Biochemist: A leucine on one of the target's helices has a cluster of binder side chains gathered around it. The target is a bacterial RES domain-containing protein: MIAYRLADARHPIFDPTGALLHGGRWNSPGSRIIYAAETYAGALLEILVHANLGAIPRNQRAVRIDIPEQVSLETVLPEQVEQWDAEDMTASRAFGDAWIASRRTAVLRVPSVVTAGRECNVVIHADHPDFRWIRPGEPEPVIWDRRLFRRSSAR

The starting design is an 86-residue minibinder: QTLAELARDFEAFYREVERELSPEWRDLQRELDSIRREHDTFRRAAERLAPRLTPAEIRGARSWVRYYRSELRDVMEEIRERRRRQ

Modelled complex:
């Protein structure tokens, strides 16, 4: 499968340091995790929800992540994790931490909050043996449509 | 620059941005609070996990602190923009 990750050019993009030190929706701090989206548009939305104040996010880069078929993968349905979309992330982190400790799969497909569960994000276990087959493409600049940031009474 | 030096630079600039903020701009205050909270959480985790970090992850942690500082600069630029409209 293909996944997409966007990040500021000022730090490594295919790198678990952010999730390791800050955690994420599906992991507590202390685990080497890389987050991505199943779609490029989903990855853009993840950046946009944090790019408030009407400013265009500058210096964003995108990588295309190749996850070959031999890489172990499982999918989480919204009904498997009650309150998976809660702001405090308690239920999603408990599930994710257990998945990480189990080492049963290298990739977890999870419901995306920014798409109301209509699409998935991809949680990559960088310490899983199958991680060796997951390959990032070359980083490319992100081009924003300026209409996304227009301050207008019409919107 | 060490992680501690970067954290002190972040704190100094945070205070500068805070001094420039008008009390009426609650959206910017919420943004500023969020940036500080994320930075402080990240830095404390980096200190706690330091014995287990590789040299590359230590460099990554420094990059993240610089990133949080750049978010402060973005808030400061928005403050200056709002002042020009007043």
């Amino acid at each position: 499968m293909i996944a997409y990750r966007l990040a500021d050019a000022r730090h490594p993009i295919f790198d678990p340091t952010g999730a390791l030190l800050h955690g994420g929706r599906w992991n507590s701090p202390g685990s080497r995790i890389i987050y991505a989206a199943e779609t490029y548009a989903g990855a853009l939305l993840e950046i946009l929800v944090h790019a408030n104040l009407g400013a265009i996010p500058r210096n964003q880069r995108a990588v295309r992540i190749d996850i070959p078929e031999q890489v172990s993968l499982e999918t989480v349905l919204p009904e498997q994790v009650e309150q998976w979309d809660a702001e405090d992330m308690t239920a999603s982190r408990a599930f994710g931490d257990a998945w990480i400790a189990s080492r049963r799969t290298a990739v977890l497909r999870v419901p995306s909050v920014v798409t109301a569960g209509r699409e998935c994000n991809v949680v990559i276990h960088a310490d899983h043996p199958d991680f060796r087959w997951i390959r990032p493409g070359e980083p490319e600049p992100v081009i924003w449509d300026r209409r996304l940031f227009r301050r207008s009474s019409a919107r | 620059q060490t992680l501690a030096e970067l954290a002190r630079d972040f704190e100094a600039f945070y205070r500068e941005v805070e001094r420039e903020l008008s009390p009426e701009w609650r959206d910017l205050q919420r943004e500023l609070d969020s940036i500080r909270r994320e930075h402080d959480t990240f830095r404390r985790a980096a200190e706690r996990l330091a014995p287990r970090l590789t040299p590359a992850e230590i460099r990554g942690a420094r990059s993240w602190v610089r990133y949080y500082r750049s978010e402060l600069r973005d808030v400061m630029e928005e403050i200056r923009e709002r002042r020009r409209r007043q």

Structural biologist: That is the target's L21. All structures and outcomes here are computed predictions, so real binding may differ.

Biochemist: In the binder's third helix, S63 grazes target R10, H11 and P12. Could S63R cost some grip?

Structural biologist: No, the predicted grip holds. Arginine rests against target P12 without evident benefit. Only improvements are carried forward, so the start remains the parent, our best design so far.

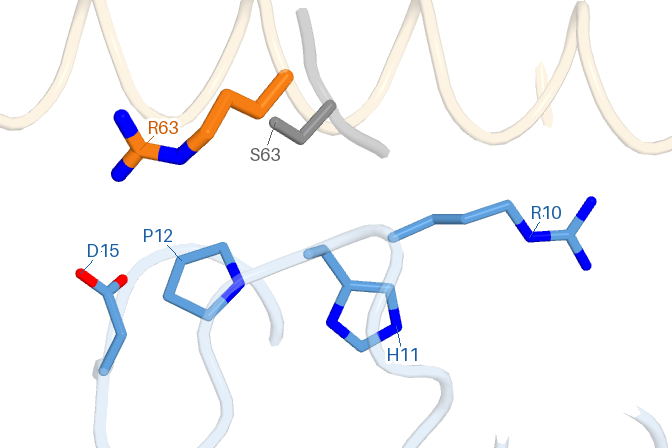
S63R, with the old side chain gray, the new one orange, and target R10, H11, P12 and D15 blue. In every panel, a dashed line is a polar contact in that particular model; only those that persist from model to model count as bonds in the text.

Biochemist: E31, in our second helix, hydrogen-bonds to target N52 and touches target L53. How should E31Q rank against the parent?

Structural biologist: Level in predicted binding. Glutamine touches both but drops the hydrogen bond, while binder R52 gains one to target G30's backbone.

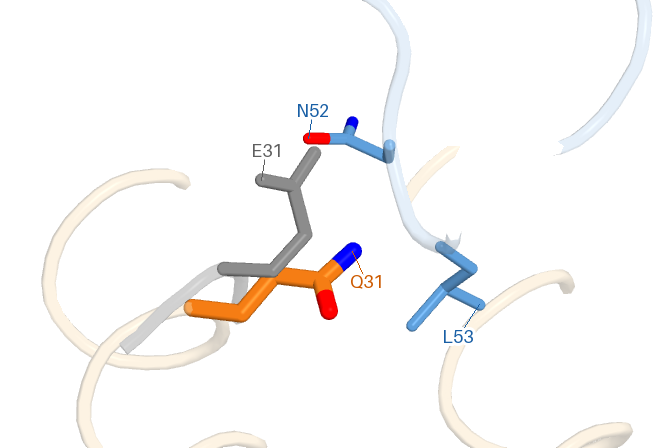
E31Q beside target N52 and L53.

Biochemist: Nearby, binder D27 just brushes target L53. Is binding worse or better with D27L?

Structural biologist: Neither, as modelled. Leucine finds no lasting partner, and new hydrogen bonds from binder R52 and R82 to the target's backbone bring no apparent advantage.

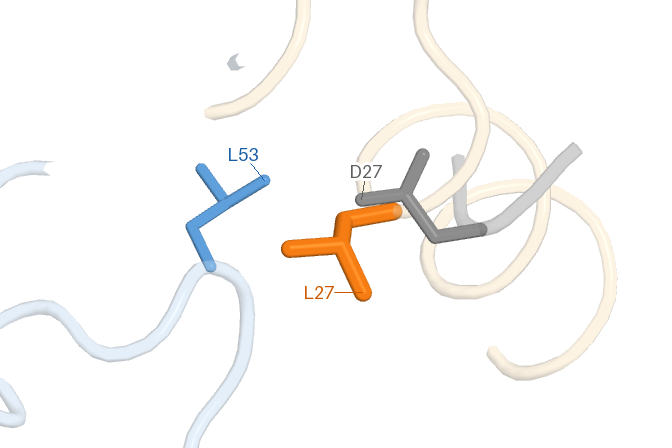
D27L with target L53.

Biochemist: How would E31N, shortening the side chain that bonds to target N52, change the interaction?

Structural biologist: No change is expected. Asparagine keeps that bond but leaves target L53. Taken with glutamine, this suggests neither contact is essential alone.

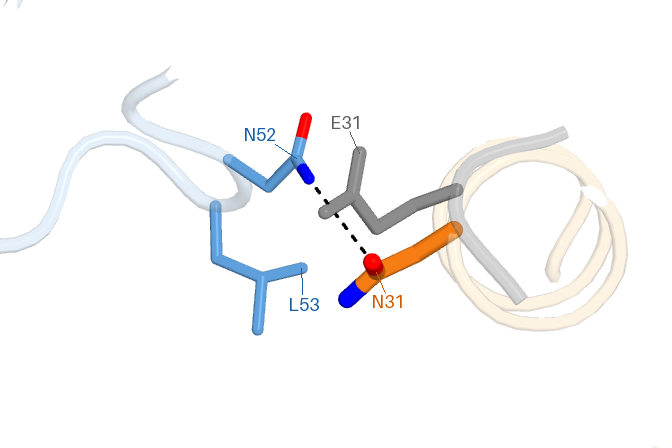
E31N with target N52 and L53.

Biochemist: Tell me what D27V, back at the fringe of target L53, does to affinity.

Structural biologist: It leaves predicted affinity unchanged. Like leucine, valine makes no stable contact, so this position probably lies too far out to bury a hydrophobic group.

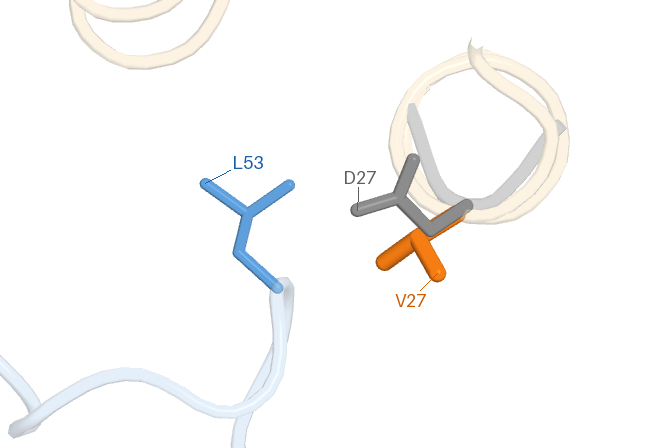
D27V with target L53, the old binder overlaid on the new pose.

Biochemist: E78, in our third helix, has no consistent target partner. After E78G, how well does the design bind?

Structural biologist: About as well as before, by prediction. Glycine makes no contact either, and its tendency to destabilize helices carries no visible cost.

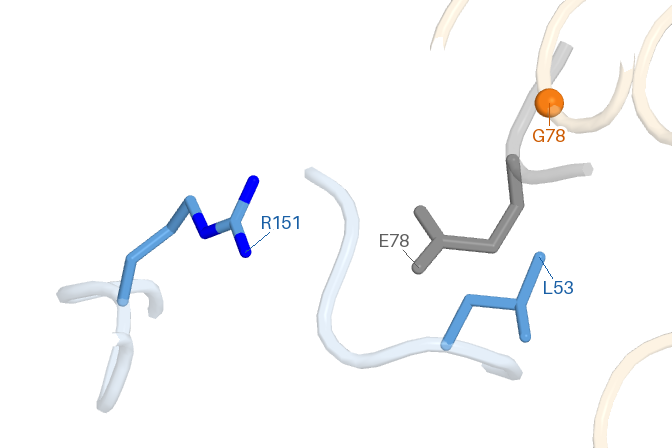
E78G with target L53 and R151.

Biochemist: A45, in our second helix, sits against target L21. Could A45N loosen the grip?

Structural biologist: No, the modelled grip tightens. Asparagine still touches L21, hydrogen-bonds to its backbone and reaches target P29, while binder Y68 meets target H22. The amide probably helps by supplying a bond that alanine's methyl cannot. This becomes the parent.

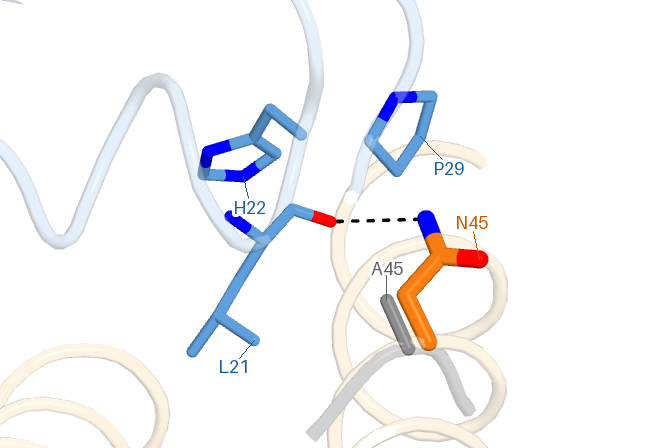
A45N with target L21, H22 and P29.

Biochemist: W64, in our third helix, lies against target H11, T17, G18 and H22. Where should W64Y rank?

Structural biologist: Alongside the parent in computed binding. Tyrosine keeps all those partners except H22, so a smaller aromatic seems sufficient.

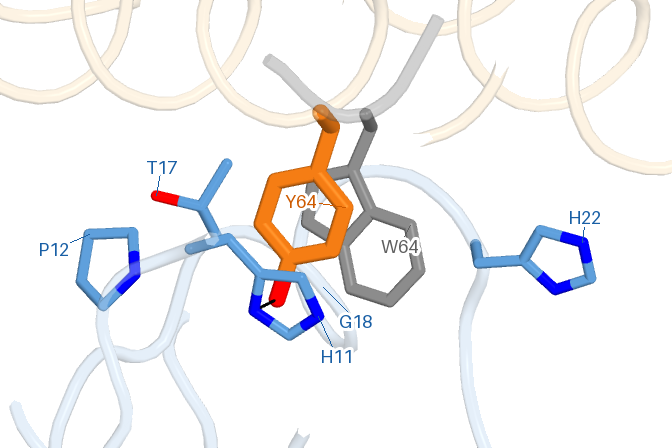
W64Y among target H11, P12, T17, G18 and H22.

Biochemist: One turn along, binder Y68 now hydrogen-bonds to target H22. How would Y68N alter the interaction?

Structural biologist: The prediction is that it wouldn't. The shorter asparagine loses touch with H22, suggesting that this contact is dispensable.

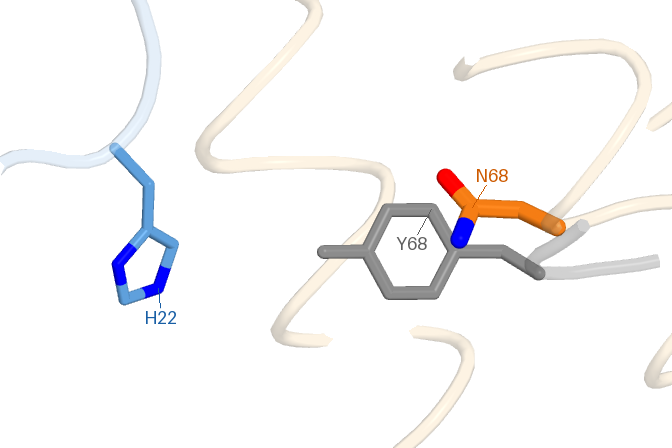
Y68N with target H22.

Biochemist: In this parent, binder E78 touches target L53. What does E78D do to affinity?

Structural biologist: Expected affinity stays put. Aspartate, one carbon shorter, gives up that contact, which probably contributes little.

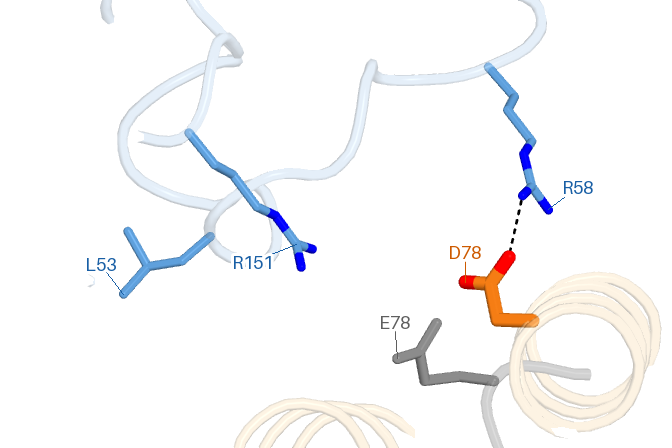
E78D with target L53, R58 and R151.

Biochemist: F42, in our second helix, presses against target L21 and H22. How well does the design bind after F42L?

Structural biologist: Better than before, the predictions say. Leucine has the same partners, and binder A46 slips off L21, so the contacts don't explain the gain. A smaller, branched side chain may simply fit more comfortably than a flat ring. F42L joins A45N in the parent.

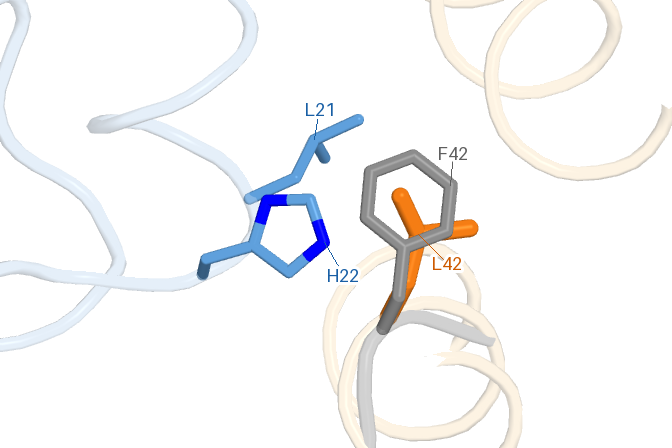
F42L beside target L21 and H22.

Biochemist: Binder S63 now hydrogen-bonds to the backbone of target R10. Could S63I sacrifice some grip?

Structural biologist: No, the predicted hold gets firmer. Isoleucine trades that bond for contact with target H11, while binder S70 settles against R10 and binder D74 forms a salt bridge with it. Both the nonpolar surface against the histidine and the new charge pair may contribute. The parent takes on S63I.

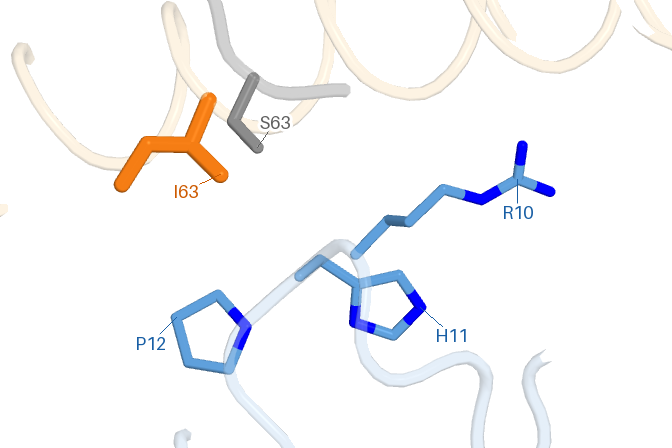
S63I with target R10, H11 and P12.

Biochemist: Here binder W64 touches target H11, G18 and H22. How does W64Y rank against this parent?

Structural biologist: Level again, as modelled. Tyrosine hydrogen-bonds to H11, keeps G18 and exchanges H22 for target T17, while binder E38 and T41 engage H22. The two arrangements look equivalent, and tryptophan stays.

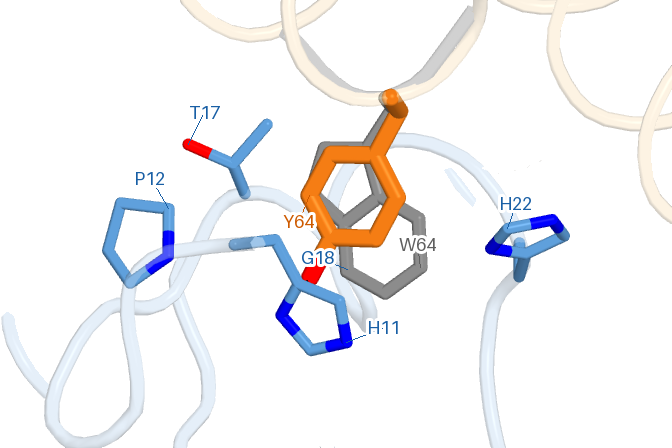
W64Y in the updated parent, with target H11, P12, T17, G18 and H22.

Biochemist: At that same patch around target H11, is binding worse or better with W64S?

Structural biologist: It is predicted to be worse. Serine hardly reaches H11, binder Y67 loses it too, and binder D74's salt bridge to target R10 breaks. An aromatic ring probably fills this space and steadies its neighbours as serine cannot. The parent stands.

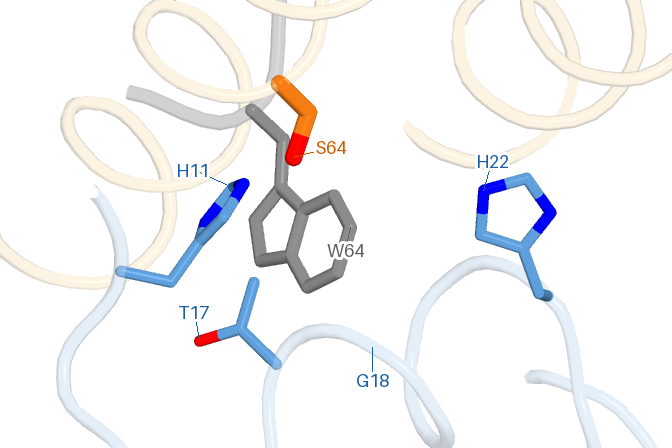
W64S with target H11, T17, G18 and H22.

Biochemist: The binder's own L53, in the loop between the second and third helices, touches target L21. Is L53W better or worse?

Structural biologist: Far worse in predicted binding. Tryptophan still touches L21, but the distant salt bridges from binder D74 and E77 to target R58 disappear. Its bulk may shift how the third helix sits on the target. Leucine stays.

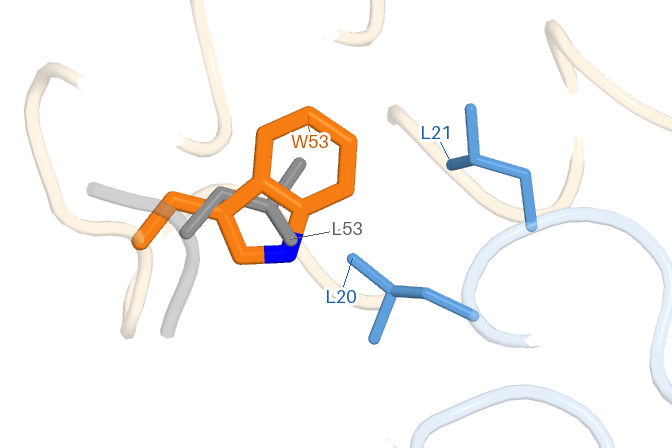
Binder L53W beside target L20 and L21.

Biochemist: Binder D27 now skims target N52 and L53. How would D27G affect the interaction?

Structural biologist: No effect is expected. Glycine only brushes N52, and although binder L49 picks up target P29, position 27 again looks peripheral.

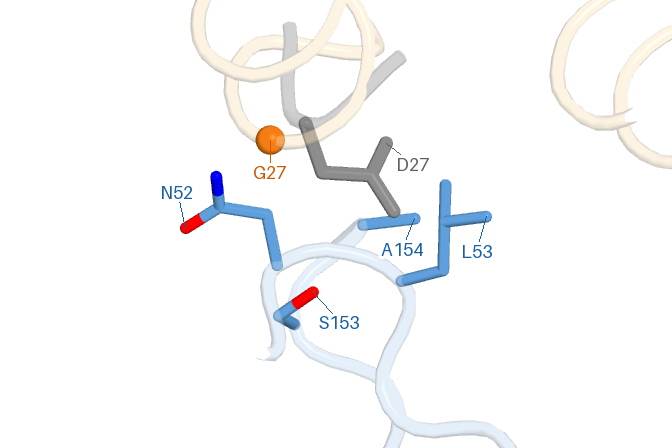
D27G with target N52, L53, S153 and A154.

Biochemist: S70, in our third helix, hydrogen-bonds to target R10. Tell me what S70R does to affinity.

Structural biologist: It lowers predicted affinity. The bond gives way to a positive charge close to R10. Binder D74 loses its salt bridges to target R10 and R58, and binder E77 loses its own to R58. Repulsion and crowding probably disrupt that network, and the swap is dropped.

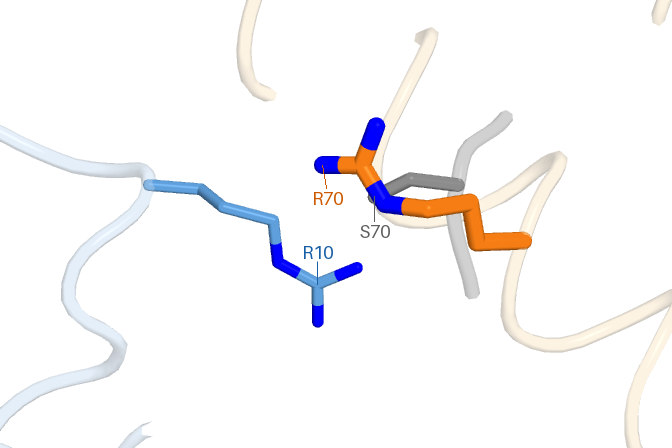
S70R beside target R10.

Biochemist: Which design is best overall?

Structural biologist: A45N+F42L+S63I, which has a confidently modelled interface and is predicted to bind far better than the start: QTLAELARDFEAFYREVERELSPEWRDLQRELDSIRREHDTLRRNAERLAPRLTPAEIRGARIWVRYYRSELRDVMEEIRERRRRQ

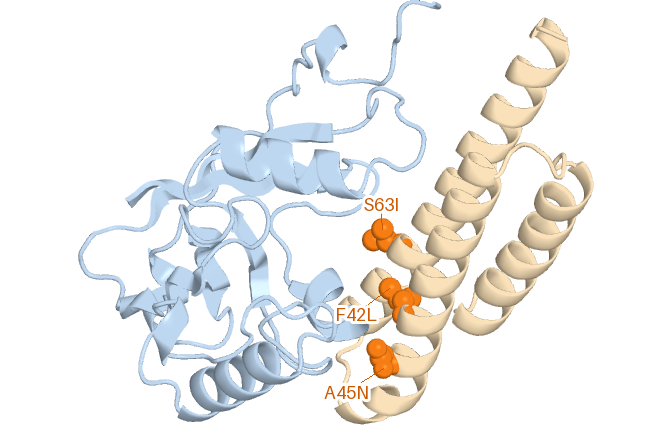
The final complex, with the target pale blue, the binder pale orange and the A45N+F42L+S63I side chains as orange spheres.

Biochemist: So what does this target want from a binder?

Structural biologist: Around target L21 and H22, the predictions favor moderately sized hydrophobic groups, with leucine preferred to phenylalanine at binder position 42 and strongly preferred to tryptophan at 53. They also favor asparagine at 45, where it can bond to the target's backbone. Beside target H11, they favor isoleucine at binder position 63 and an aromatic at 64, either tryptophan or tyrosine.

Facing target R10 and R58, the favored arrangement is a small polar residue at binder position 70, with acidic D74 and E77 nearby. Binder E57 likewise pairs with target R32, though no swap tests these acids directly. Binder positions 27, 31, 68 and 78 tolerate the swaps tried without gaining from them. The changes to avoid, by these predictions, are extra bulk at 53, loss of the ring at 64 and a positive charge at 70.